# Substitutions in a minibinder against a Bowdeniella nasicola FeoA protein

A lone phenylalanine, set in a glycine-rich loop, marks the binding site on this FeoA domain-containing protein from Bowdeniella nasicola. Nearby lie strands, a hydrophobic helical patch and several arginines. The structures and binding outcomes described here are all computed, with no affinity measurements behind them.

Target sequence: MTLAQLIAAAPRRGLHRRLPAGSLRITDIDVVPAARLRVREMGLRVGQVIRIAQRGAFGGLVLAIGTSRVAIDRATAQHISVEEIQP

Starting 66-residue minibinder: SFFKISLDGIAIFIMDENGKFKKGENVPEKDVKKRVEELKKKYSKGVIYVYDAKNDKQEEFPIKPQ

Here is the predicted structure of the unmutated complex.
Amino acid sequence: MTLAQLIAAAPRRGLHRRLPAGSLRITDIDVVPAARLRVREMGLRVGQVIRIAQRGAFGGLVLAIGTSRVAIDRATAQHISVEEIQP
Amino acid sequence: SFFKISLDGIAIFIMDENGKFKKGENVPEKDVKKRVEELKKKYSKGVIYVYDAKNDKQEEFPIKPQ
Repeated sequence: MTLAQLIAAAPRRGLHRRLPAGSLRITDIDVVPAARLRVREMGLRVGQVIRIAQRGAFGGLVLAIGTSRVAIDRATAQHISVEEIQP
Repeated sequence: SFFKISLDGIAIFIMDENGKFKKGENVPEKDVKKRVEELKKKYSKGVIYVYDAKNDKQEEFPIKPQ
């Protein structure tokens, strides 16, 4: 599922779960060729383990990628697919 | 859009109601309050995020219509 779908599946529901606390693995990145180098320079690549550090209003996210932090908007979150890593 | 966050300062972002970045910048901690007030005057709607990467803490400041 995409990061955007993950966020949408866990909306602000009173008793429902917050954002996933565990690690995620990137399974796909669907960005235009012009953006591919920049995405890779930020550490966003297939197989990369990441964590959601913060959720913003309107679907924005701060991702933890190793020691780095990257802010992405909802449009970008629609193009990055992940899977949850089960302990 | 993507913005790499500096670990040595405070990151300020603005997200509009459509989920798109309007602004992203890294500022020294001493300048954060002044910069937030400037951005509230510059933008008419959206949410300003103030993110402290060292402590993994975030504050939100909704922008009210002028």

Substitutions always refer to the binder. Each mutant is built on, and compared with, the current lead, which is initially the starting design.

## The first strand and the target loop

The first mutant combines F2L and F3S. Binder F2 rests against target V39, M42 and I72, while F3 touches target A71 and hydrogen-bonds to it, backbone to backbone. The pair is predicted to weaken binding greatly. No reliable pose emerges, perhaps because shrinking both side chains removes too much hydrophobic surface.

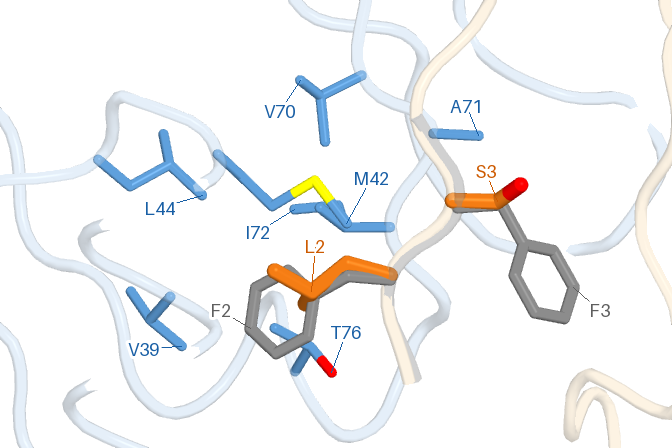
F2L and F3S near target V39, M42, A71 and I72, with old side chains in gray, new ones in orange and target residues in blue. Each close-up shows one of several predicted models, with close polar atoms joined by dashes; a bond that most other predictions lack is treated as absent in the text.

I5D and D16F come next. Binder I5 lies against target V62 and R69, pairing with the R69 backbone, whereas D16 only grazes target F58. Predicted binding is far weaker, again without a trustworthy pose. Placing a charge against valine is a plausible cost, although D16F may contribute.

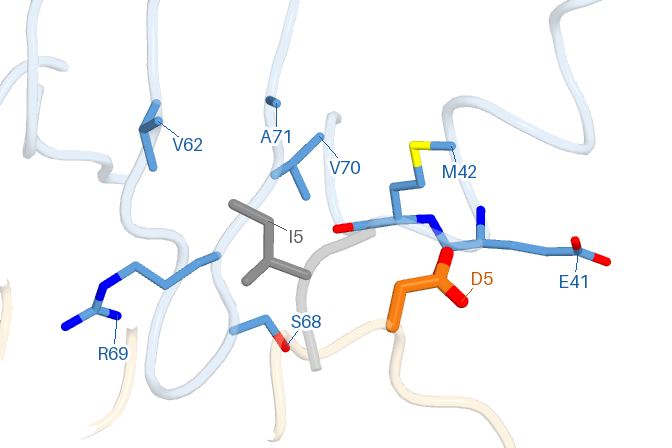
I5D, laid onto the earlier design's pose, near target V62, R69 and A71.

Y49H alters a fourth-strand tyrosine that covers target G56 and A57 and hydrogen-bonds to the A57 backbone. It is predicted to strengthen binding, and the mutant becomes the current lead. Histidine keeps these contacts, binder V47 reaches target A57, and binder E60 forms a salt bridge with target R12. The smaller ring may fit this loop more closely.

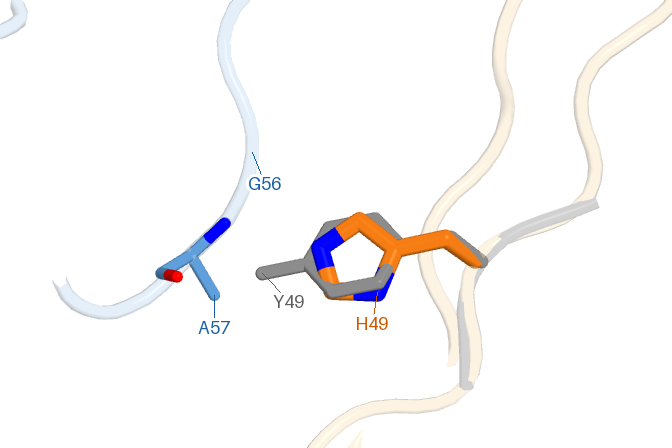
Y49H beside target G56 and A57.

F3Y is paired with F21K, which replaces a loop residue lying across target A71, I72 and D73. Predicted binding is essentially unchanged, and neither is kept. Y3 retains the backbone bond but not the packing on A71, and K21 touches only D73. Lysine beside that acid may offset the lost hydrophobic contact.

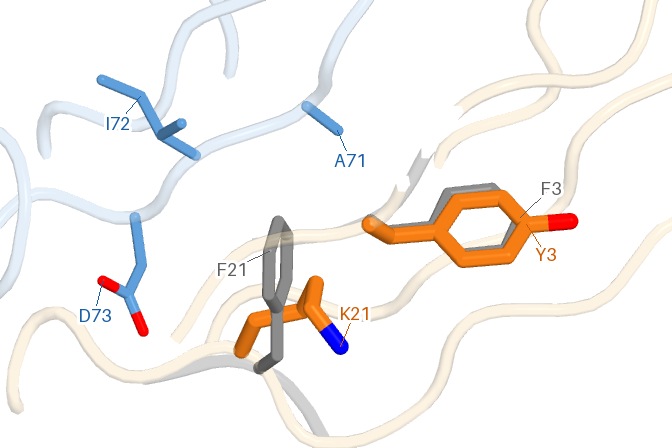
F3Y and F21K beside target A71, I72 and D73.

F2L returns with K45S. In the current lead, F2 touches target R38, V39, M42 and I72, and K45 has no lasting partner. The combination is predicted to strengthen binding and is carried forward. L2 holds V39, M42 and I72, adds target V70 and hydrogen-bonds through its backbone to R38. Leucine appears to suit this patch, casting suspicion on F3S in the first mutant, though an indirect benefit from K45S remains possible.

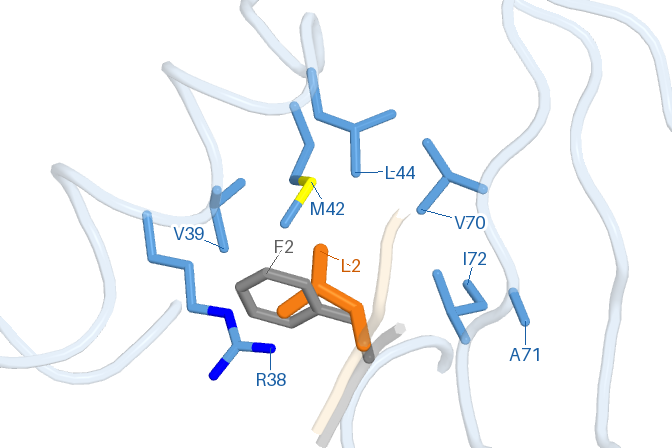
F2L among target R38, V39, M42, V70 and I72.

## The outer strands and flanking loops

Another mutant joins F3Y, at the target A71 contact, to E60R, whose glutamate skims target R55, G56 and A57. Together they are predicted to weaken binding and are dropped. Y3 again loses its packing, while R60 touches G56 and bonds to the R55 backbone. Since F3Y was tolerated earlier, positive charge near an arginine-rich surface is the likelier liability.

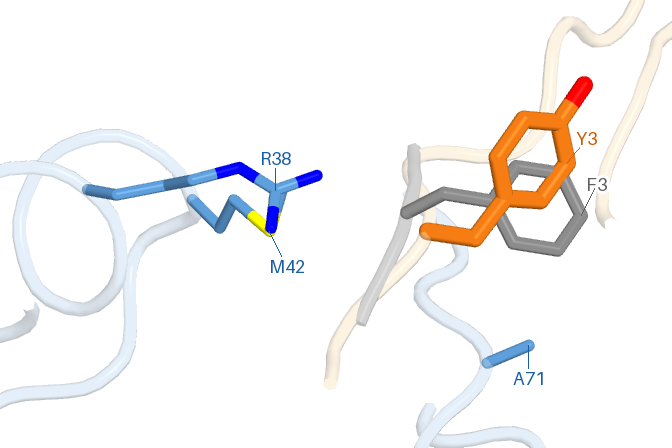
F3Y near target R38, M42 and A71.

K20R changes a lysine that brushes target D73 and A75, and Y51W a tyrosine that sits on target Q54, V62 and R69, hydrogen-bonding to R69. The prediction is for much weaker binding. R20 meets A75; W51 keeps the packing but loses the hydrogen bond, and binder D56 loses its backbone bond to Q54. The larger ring may crowd this spot.

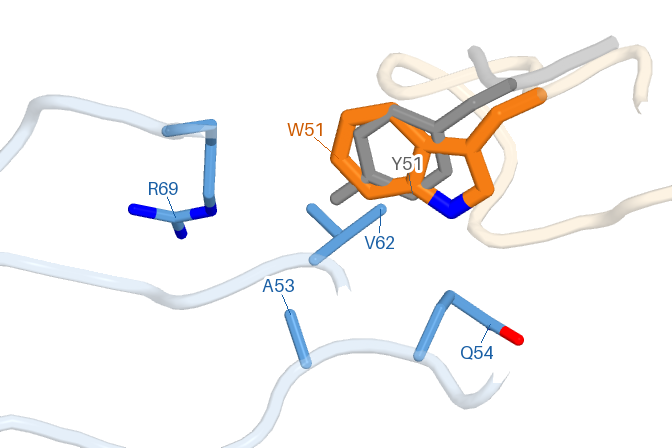
Y51W beside target Q54, V62 and R69.

F13L and Q58L follow. Binder F13 contacts target V62 and A71, and Q58 lies on target Q54 while bonding to the R55 backbone. Predicted binding stays about level, so the current lead stands. L13 reaches only A71 and L58 only Q54, suggesting that the glutamine's hydrogen bond is dispensable.

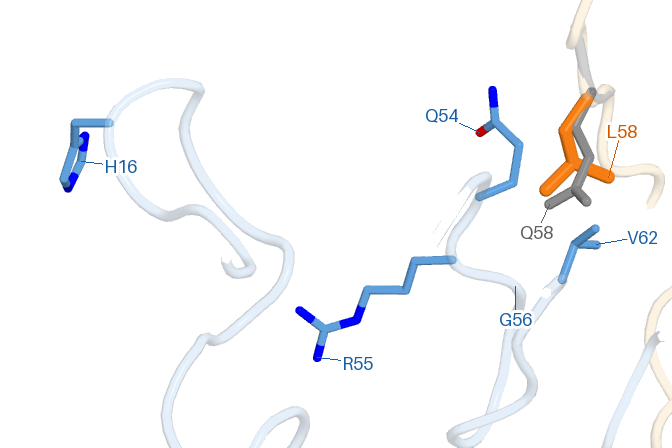
Q58L near target Q54, R55 and G56.

L2M alters the leucine against target V39, M42, V70 and I72, while H49Y restores tyrosine over target G56 and A57. This mutant is predicted to weaken binding and is set aside. M2 trades V70 for packing on target R38 and T76, and neither Y49 nor binder V47 packs against A57. That agrees with the earlier preference for histidine, leaving methionine's own effect unresolved.

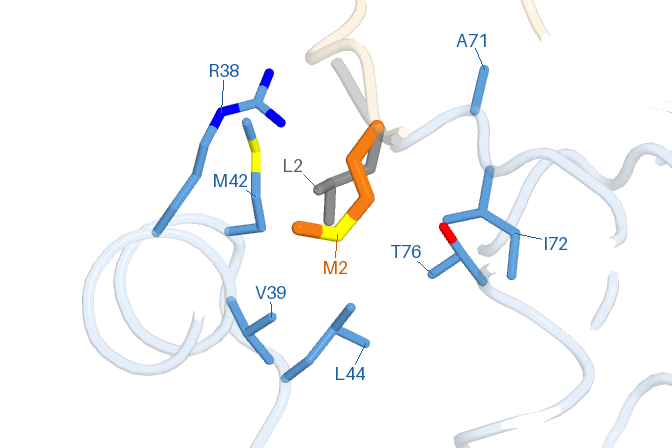
L2M among target R38, V39, M42, I72 and T76.

## Around the target's valine and arginine

I5W, at the isoleucine touching target V62, R69 and A71, accompanies D16S at the fringe of target F58. A large weakening of binding is predicted. W5 adds target V70, but binder F3 loses its packing on A71 and L2 its bond to target R38. The bulky ring may displace the first strand.

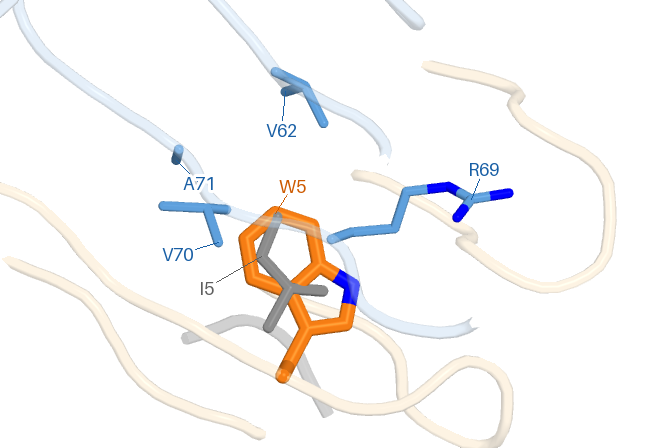
I5W against target V62, R69, V70 and A71.

The same I5W is then combined with S1N, where serine's backbone bonds to target D73 and T76. Binding is again predicted to weaken sharply. N1 gains a bond to target R38 but loses T76, and F3 once more loses its A71 packing. Similar results with different partners implicate tryptophan, despite its extra contact.

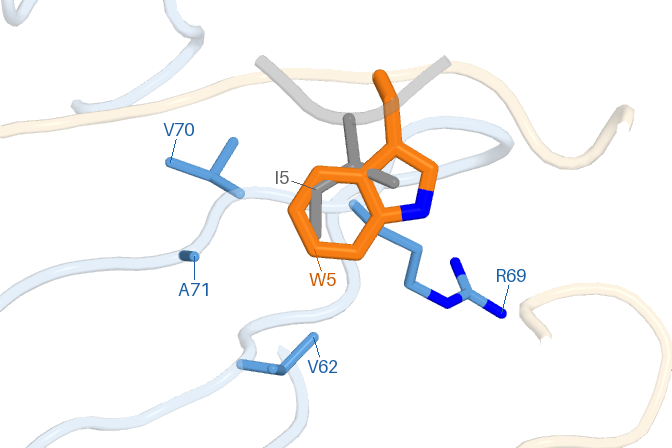
I5W, from the mutant with S1N, beside target V62, R69, V70 and A71.

D16R and E60D change peripheral acids, the former grazing target F58 and the latter target R55, G56 and A57. They are predicted to weaken binding and are not retained. R16 remains marginal and D60 has no stable partner. The contacts explain little, though added positive charge may again be unfavorable.

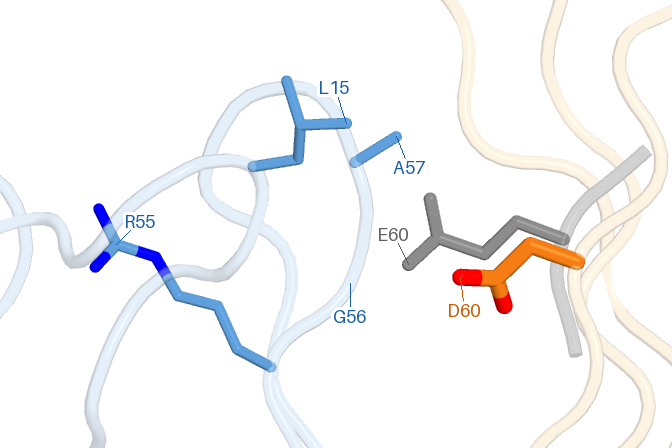
E60D near target R55, G56 and A57.

I5M and Y51Q replace side chains that share target V62 and R69, with Y51 also covering Q54. Weaker binding is predicted, leaving the current lead in place. M5 preserves the isoleucine's contacts, but Q51 scarcely reaches Q54 or V62. Loss of the flat aromatic surface is the more likely cause.

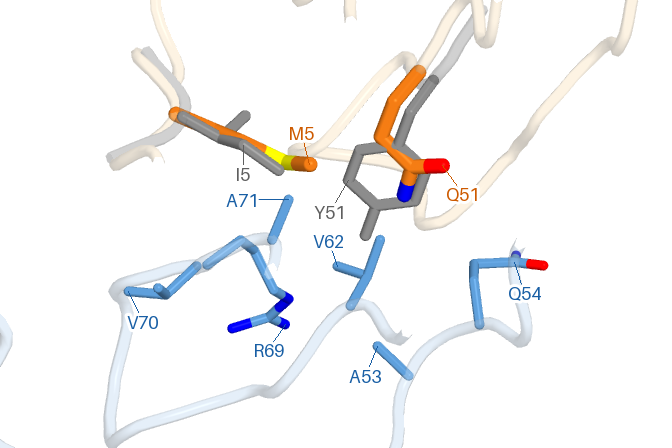
I5M and Y51Q near target Q54, V62, R69 and A71.

## The second, fourth and fifth strands

M15L alters a methionine touching target F58, G60 and D73, and Q58M the glutamine at target Q54 and R55. The pair is predicted to strengthen binding, giving a new current lead. L15 keeps G60 and D73, while M58 keeps only Q54. With contacts lost and none gained, the improvement has no obvious explanation, and neither substitution can be credited alone.

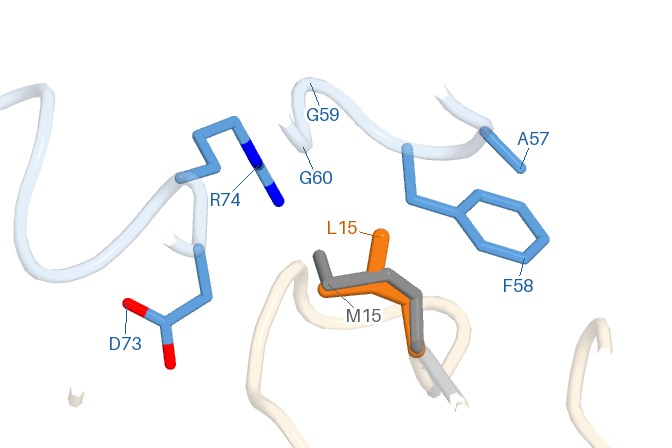
M15L near target F58, G60 and D73.

F13V shrinks the ring on target V62 and A71, while M58F enlarges the side chain on target Q54. This is predicted to weaken binding substantially. Binder F58 spreads onto target R55 and G56, but V13 hardly reaches A71, and binder F3 loses its packing there. Valine may be too short where leucine sufficed, although crowding at binder position 58 is also possible.

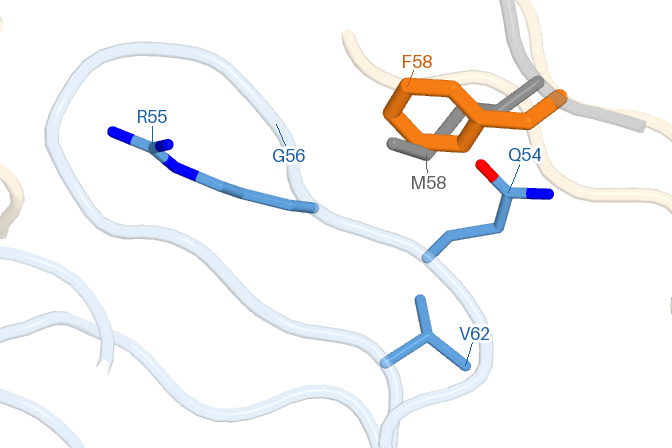
M58F beside target Q54, R55 and G56.

K20N alone replaces the lysine skirting target D73 and A75. It makes no appreciable difference to predicted binding and is not adopted. Asparagine is just as peripheral, and losing the backbone bond between binder G19 and A75 apparently costs little.

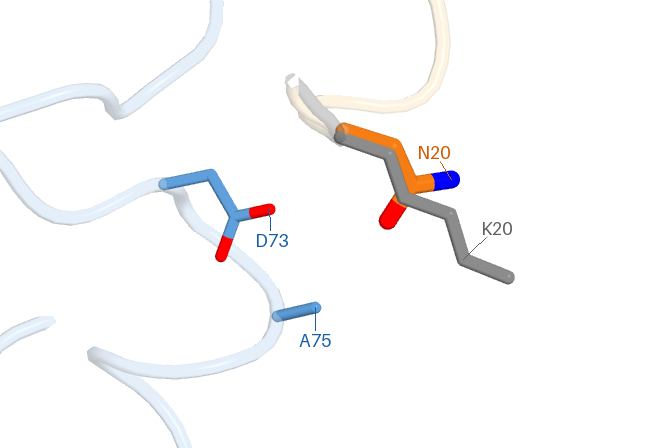
K20N near target D73 and A75.

Y51F removes the hydroxyl from the ring on target Q54, V62 and R69, and A53P changes a binder loop alanine that brushes R69. These substitutions are predicted to strengthen binding, and both are kept. F51 retains the packing and P53 stays marginal, while binder D56 gains a salt bridge with target R51 and contact with target A53. Proline may stiffen the loop and help position D56, but the two effects are not separated.

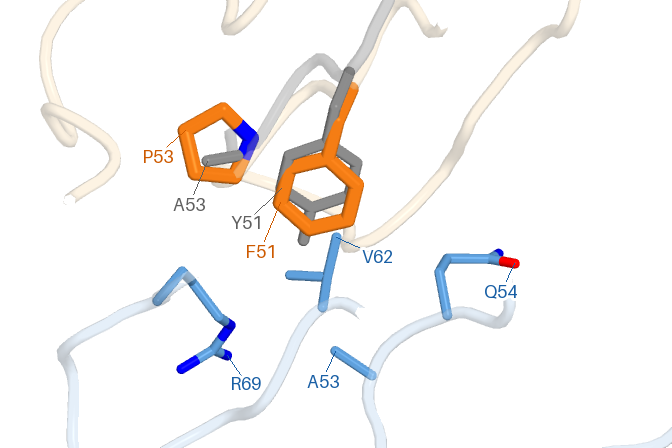
Y51F and A53P near target A53, Q54, V62 and R69.

## The complete interface

That mutant is the best design overall. It carries F2L, M15L, K45S, Y49H, Y51F, A53P and Q58M, has a confidently modelled interface, and is predicted to bind far more strongly than the starting design.

Final sequence: SLFKISLDGIAIFILDENGKFKKGENVPEKDVKKRVEELKKKYSSGVIHVFDPKNDKMEEFPIKPQ

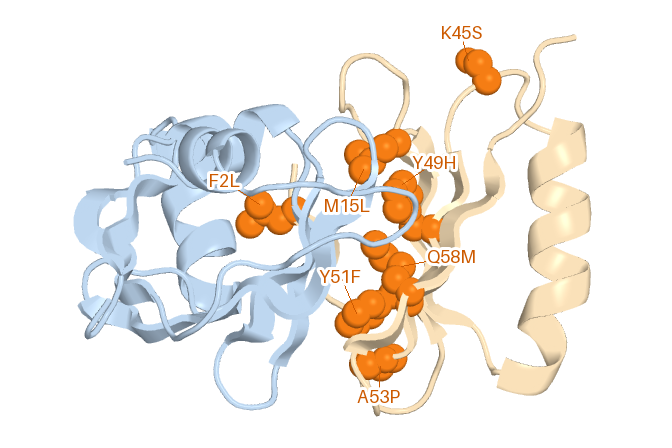
The final complex, with the target in pale blue, the binder in pale orange and side chains that differ from the start as orange spheres.

The predictions favor a binder whose backbone pairs with target R69, A71 and D73, supported by moderately sized hydrophobic side chains. Leucine at binder position 2 suits target V39, M42 and I72, isoleucine at 5 suits V62 and R69, and phenylalanines at 3 and 13 cover A71. Histidine at 49 fits target G56 and A57, and a six-membered aromatic ring at 51 spans Q54, V62 and R69. Leucine at 15 and methionine at 58 are favored as a pair, while binder acids D56 and E60 meet target arginines.

The models argue most clearly against tryptophan at binder position 5. On the weaker evidence of paired substitutions, they also disfavor aspartate at 5, tryptophan or glutamine at 51, small side chains at 3 or 13, and arginine in place of the acids at 16 or 60.